Engineer: This site on human UPF0696 protein C11orf68 mixes a nonpolar patch of alanines and methionines with glutamates, glutamines and loop backbone. How does a 103-residue minibinder cover the first while satisfying the rest?

Target: EDGFTAEHLAAEAMAADMDPWLVFDARTTPATELDAWLAKYPPSQVTRYGDPGSPNSEPVGWIAVYGQGYSPNSGDVQGLQAAWEALQTSGRPITPGTLRQLAITHHVLSGKWLMHLAPGFKLDHAWAGIARAVVEGQLQVAKVSPRAKEGGRQVICVYTDDFTDRLGVLEADSAIRAAGIKCLLTYKPDVYTYLGIYRANRWHLCPTLYESRFQLGGSARGSRVLDRANNVELT

Starting binder: GSRELRKEVRELILKAWLLVFKAVELFDKGDVSEAIQVLREAADLFQEAAKLAQKAGDPELAIRALEMAAWVLEYIARLLEKQGKPDEAKQAKERAEQIKEKE

Analyst: The structures and outcomes here all come from computation, not experiment. Binder helix 1 lies along the target's Ala11, Met14, Ala15 and Met18, while helix 3 reaches its Met18 and Glu85. Each step substitutes binder residues in the best design so far, the incumbent.

Engineer: Take F21Y+F27A+L61M. Phe21 contacts target Glu7, Ala10, Ala11, Met14 and Tyr198, Phe27 its Glu85 and Gln88, and Leu61 its Met18. Is the prediction beneficial, detrimental or neutral?

Analyst: Severely detrimental, with no reliable placement of the binder. A hydroxyl at position 21 may suit its largely nonpolar surroundings poorly, but the three substitutions cannot be separated. The starting design stays.

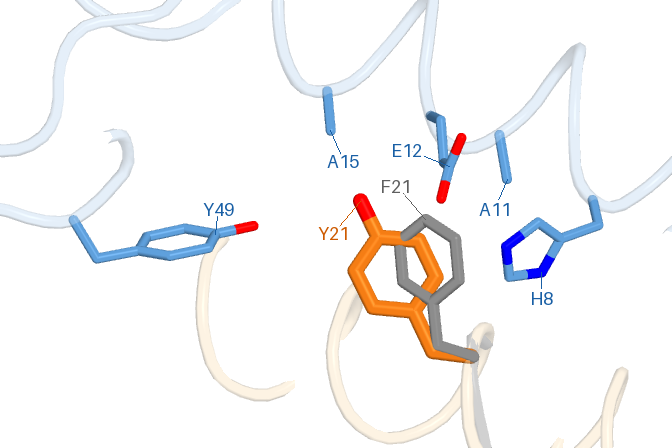
F21Y near target His8, Ala11, Glu12, Ala15 and Tyr49, with the old binder overlaid on the new pose, the old side chain gray, the new orange and target residues blue. Only one of the repeated predictions is pictured each time, with dashes for its possible hydrogen bonds; the text follows the consensus of the predictions, so the two can differ.

Engineer: Trp17 covers the target's nonpolar patch and Lys82 meets its Glu85. Val24 grazes its Leu195 and Gly196, and Glu74 its Gln78. Does predicted binding survive W17F+V24L+E74N+K82R intact?

Analyst: No, it weakens slightly, so the incumbent stands. Phe17 keeps the same partners and Arg82 gains a salt bridge to target Glu85, but binder Arg10 loses its bridge to target Asp19, which may contribute.

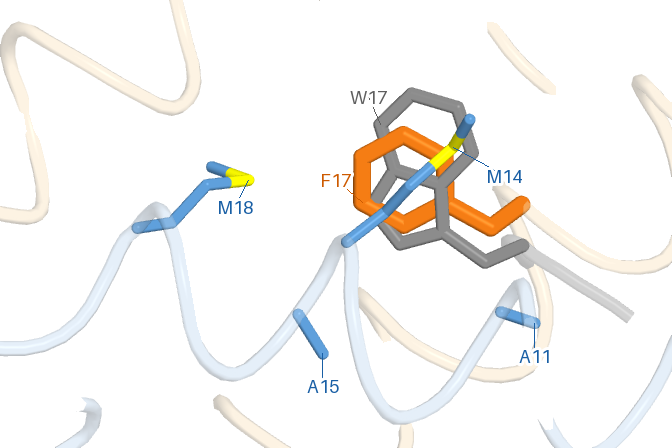
W17F beside target Ala11, Met14, Ala15 and Met18.

Engineer: Is the design predicted to bind better or worse after V24M+F27A+R64K+Y75M+K82R? Val24, Phe27 and Lys82 sit as before, Arg64 hydrogen-bonds to the target's Met18 backbone, and Tyr75 rests on its Glu85.

Analyst: Better, by prediction, and all five carry forward. Lys64 keeps the backbone bond, while Arg82 bonds to the target's Ala82 backbone and touches its Ala86. Ala27 loses contact, and Met24 and Met75 make little. The added hydrogen bond may help, though it also appears in the previous, rejected design.

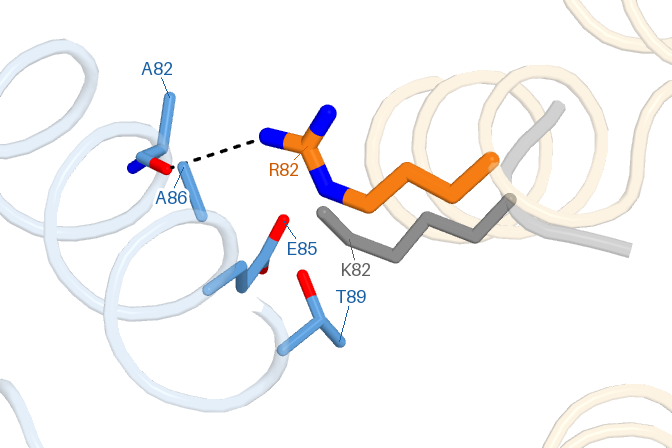
K82R with target Ala82, Glu85, Ala86 and Thr89.

Engineer: Ala27 has no lasting partner, and Met75 only brushes target Glu85. Is A27S+M75Y expected to give a stronger or weaker binder?

Analyst: Neither; predicted binding is comparable, and the incumbent remains. Tyr75 regains packing against target Glu85 to no evident benefit, and Ser27 finds no partner.

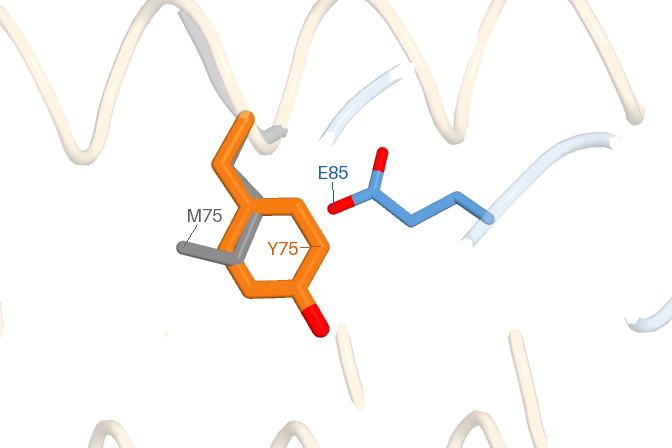
M75Y beside target Glu85.

Engineer: Met24 just reaches target Leu195. Which label fits M24Y: beneficial, detrimental or neutral?

Analyst: Neutral in the prediction, so it is not kept. The ring only skims target Gln88 and Leu195, probably burying too little surface to matter.

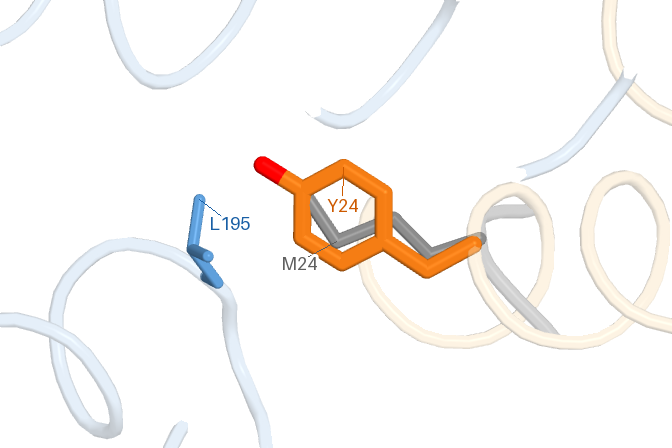
M24Y beside target Leu195.

Engineer: Arg3 now lacks a steady contact, and Phe46 in helix 2 grazes target Met18. Does modelled binding hold up under R3Q+F46V?

Analyst: No, it is predicted to slip slightly, and both are dropped. Neither new residue engages the target, and binder Lys64 loses its bond to the target's Met18 backbone, a possible indirect cost.

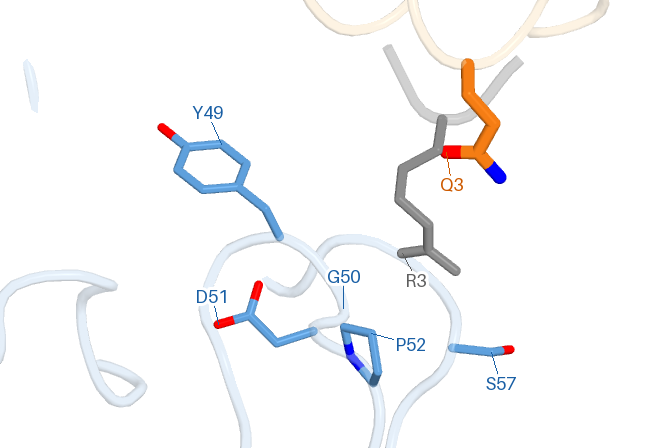
R3Q near target Tyr49, Gly50, Asp51, Pro52 and Ser57.

Engineer: Arg6 forms a salt bridge with target Glu58, while Met24 and Met75 lightly touch its Leu195 and Glu85. Is the prediction better or worse after R6K+M24Y+M75W?

Analyst: Better as modelled, making a new incumbent. Lys6 preserves the bridge, Tyr24 settles against target Leu195 and Gly196, and Trp75 hydrogen-bonds to its Glu85. Since M24Y alone is neutral, pairing the indole NH with a carboxylate is a plausible contributor, though the substitutions may cooperate.

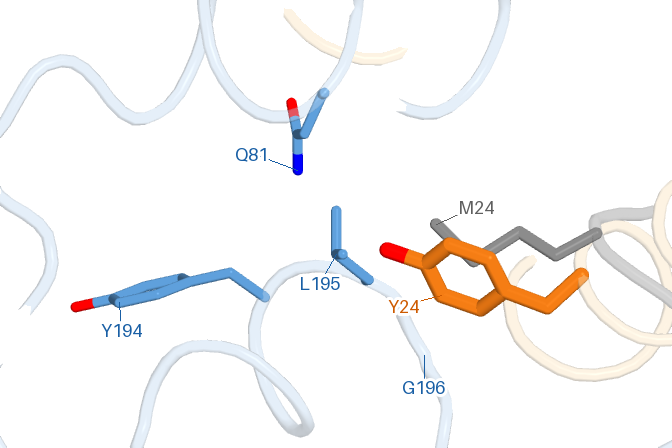
M24Y among target Gln81, Tyr194, Leu195 and Gly196.

Engineer: Asp28 hydrogen-bonds to target Gln88, touches its Trp203 and uses its own backbone to bond with target Arg202. Lys85, in a loop, has no regular partner. Is computed binding stronger or weaker with D28N+K85N?

Analyst: Far weaker by prediction, so the pair is discarded. The binder adopts a different pose, with neither asparagine holding the target. The contacts do not explain why it moves.

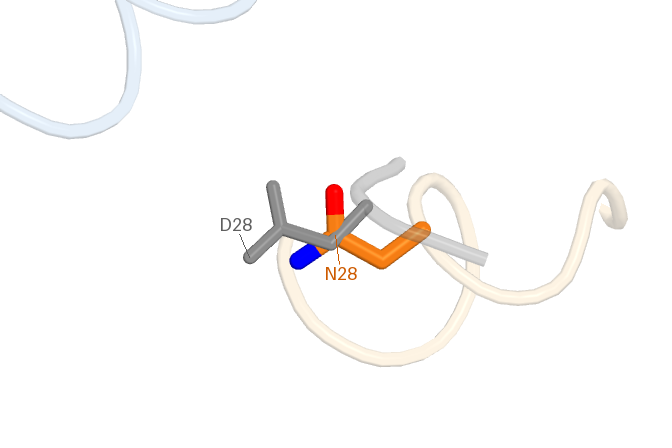
D28N with the old binder overlaid on the new pose and no target residue near enough to draw.

Engineer: Glu25 sits near another negative charge, target Glu7. Is E25Q beneficial, detrimental or neutral?

Analyst: Computed as neutral, so Glu25 stays. Gln25 replaces the repulsion with a hydrogen bond to target Glu7. Solvent may already screen those charges, or losing binder Asp28's bond to target Gln88 may offset the gain.

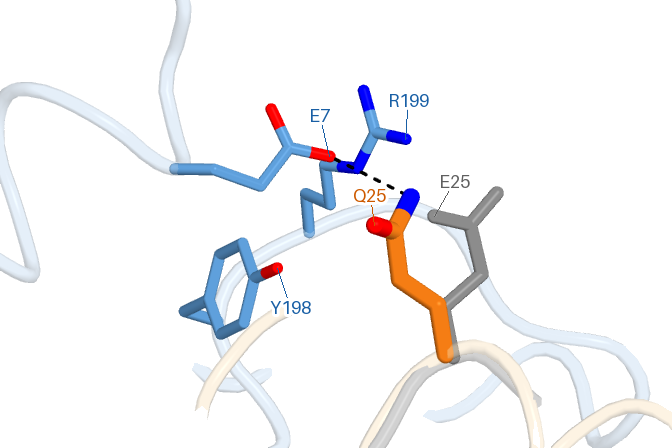
E25Q with target Glu7, Tyr198 and Arg199.

Engineer: Asp28 still meets target Gln88, Arg202 and Trp203, while Trp71 lies against its Gln81 and hydrogen-bonds there. Is binding expected to survive D28N+W71M intact?

Analyst: No, predicted binding falls sharply, and the incumbent holds. No dependable pose emerges, so there are no contacts from which to assign blame.

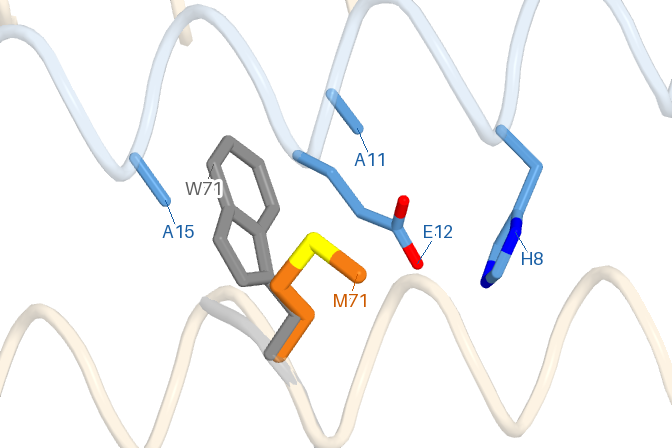
W71M near target His8, Ala11, Glu12 and Ala15, with the old binder overlaid on the new pose.

Engineer: Is the design predicted to bind better or worse with V20I+L61M+W71M? Val20 makes no stable contact, Leu61 touches target Met18, and Trp71 bonds to its Gln81.

Analyst: Neither; it is expected to be similar and is not adopted. Met61 reaches target Met18 and Asp19, while Ile20 and Met71 stay unengaged. Trp71's bond seems dispensable here, and neither L61M nor W71M looks sufficient to explain the earlier collapses.

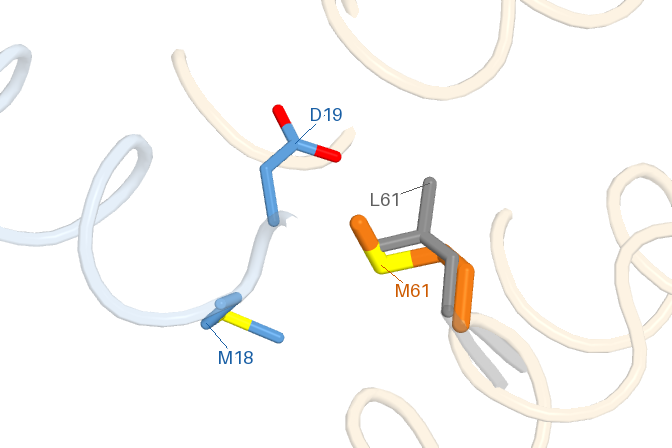
L61M beside target Met18 and Asp19.

Engineer: Lys7 lacks a steady partner, Tyr24 rests on target Leu195 and Gly196, and Asp28 sits as before. With K7R+Y24M+D28N, would you call the predicted binding stronger or weaker?

Analyst: Slightly stronger in the prediction, and this design becomes the incumbent. Arg7 meets target Tyr49, and Met24 its Tyr194 and Gly196. Asn28 keeps aspartate's partners and adds hydrogen bonds to target Trp84 and the Leu195 and Gly196 backbone. An amide can donate to backbone carbonyls, which a carboxylate cannot. Both discarded designs with Asn28 contain Tyr24, so flexible Met24 may let it fit, though nothing isolates that pairing.

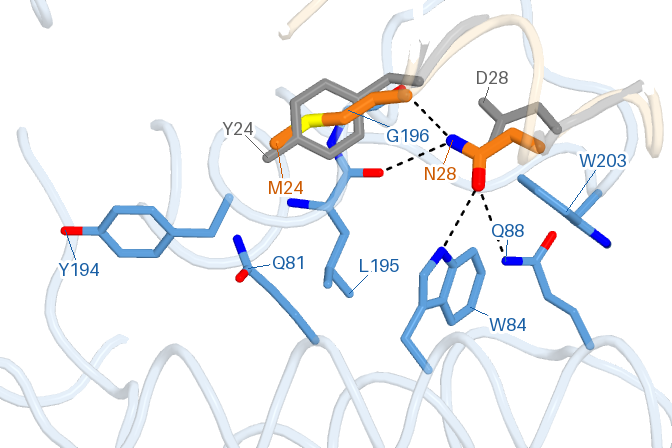
Y24M+D28N among target Gln81, Trp84, Gln88, Tyr194, Leu195, Gly196 and Trp203.

Engineer: Glu25 still faces target Glu7, and Trp75 bonds to its Glu85. Choose a label for E25R+W75K: beneficial, detrimental or neutral.

Analyst: Neutral as predicted, leaving the incumbent in place. Each new residue forms a salt bridge with its neighbouring target glutamate, and Arg25 also touches target Phe4. These ion pairs may barely repay the cost of shedding water.

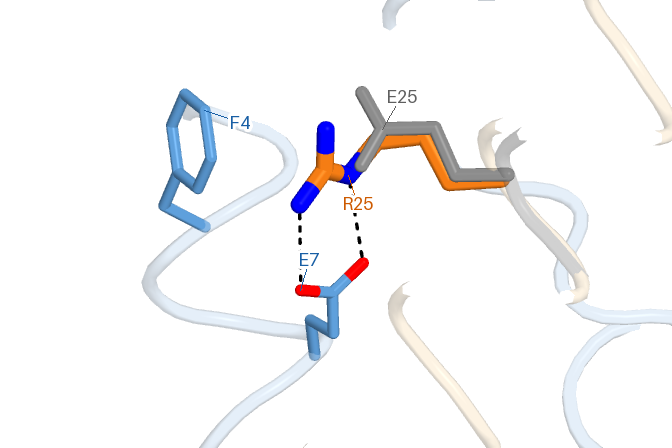
E25R beside target Phe4 and Glu7.

Engineer: Lys64 lies against target Met18 and hydrogen-bonds to its backbone. Does predicted binding come through K64Y intact?

Analyst: No, modelled binding weakens greatly, so Lys64 stays. Tyr64 keeps the packing but loses the bond, while binder Lys6 and Arg7 lose target Glu58 and Tyr49. That bond also disappears with R3Q+F46V at little cost, so the bulky ring probably disturbs the wider fit too.

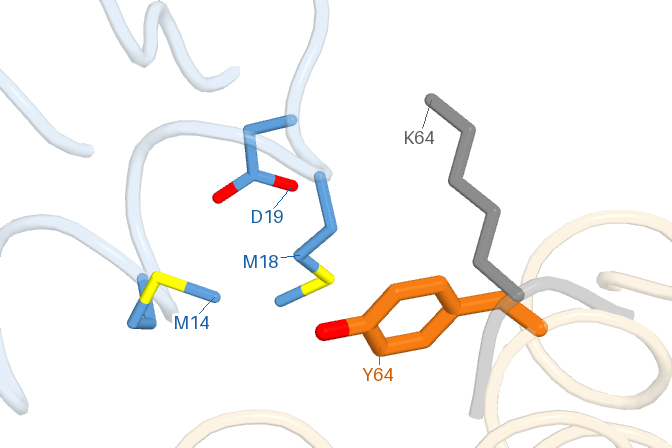
K64Y with target Met14, Met18 and Asp19.

Engineer: Which design comes out best overall?

Analyst: The incumbent, carrying R6K+K7R+V24M+F27A+D28N+R64K+Y75W+K82R, is predicted to bind far better than the start.

Final binder: GSRELKREVRELILKAWLLVFKAMELANKGDVSEAIQVLREAADLFQEAAKLAQKAGDPELAIKALEMAAWVLEWIARLLERQGKPDEAKQAKERAEQIKEKE

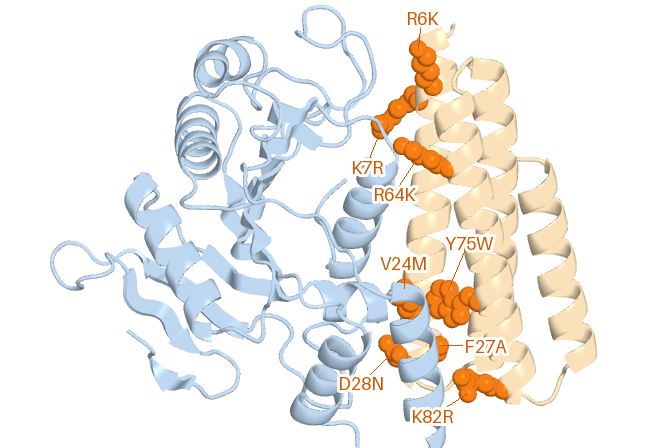
The final complex, with the target pale blue, the binder pale orange and side chains that differ from the start as orange spheres.

Engineer: What does this target want from a binder?

Analyst: The predictions favor a nonpolar face over target Ala11, Met14, Ala15 and Met18, supplied by binder Ile13, Leu14, Trp17, Leu18, Phe21, Leu61 and Met68, though several are never varied. Around it they favor donors to the target's backbone: lysine or arginine at binder position 64, arginine at 82, and asparagine at 28 alongside Met24. Binder Lys6 and Arg10 pair with target Glu58 and Asp19, and binder Trp75 and Arg78 with its Glu85.

They argue against tyrosine at 64 and, less certainly, against tyrosine at 21 or Asn28 alongside Tyr24. Extra salt bridges at 25 and 75 bring no predicted gain.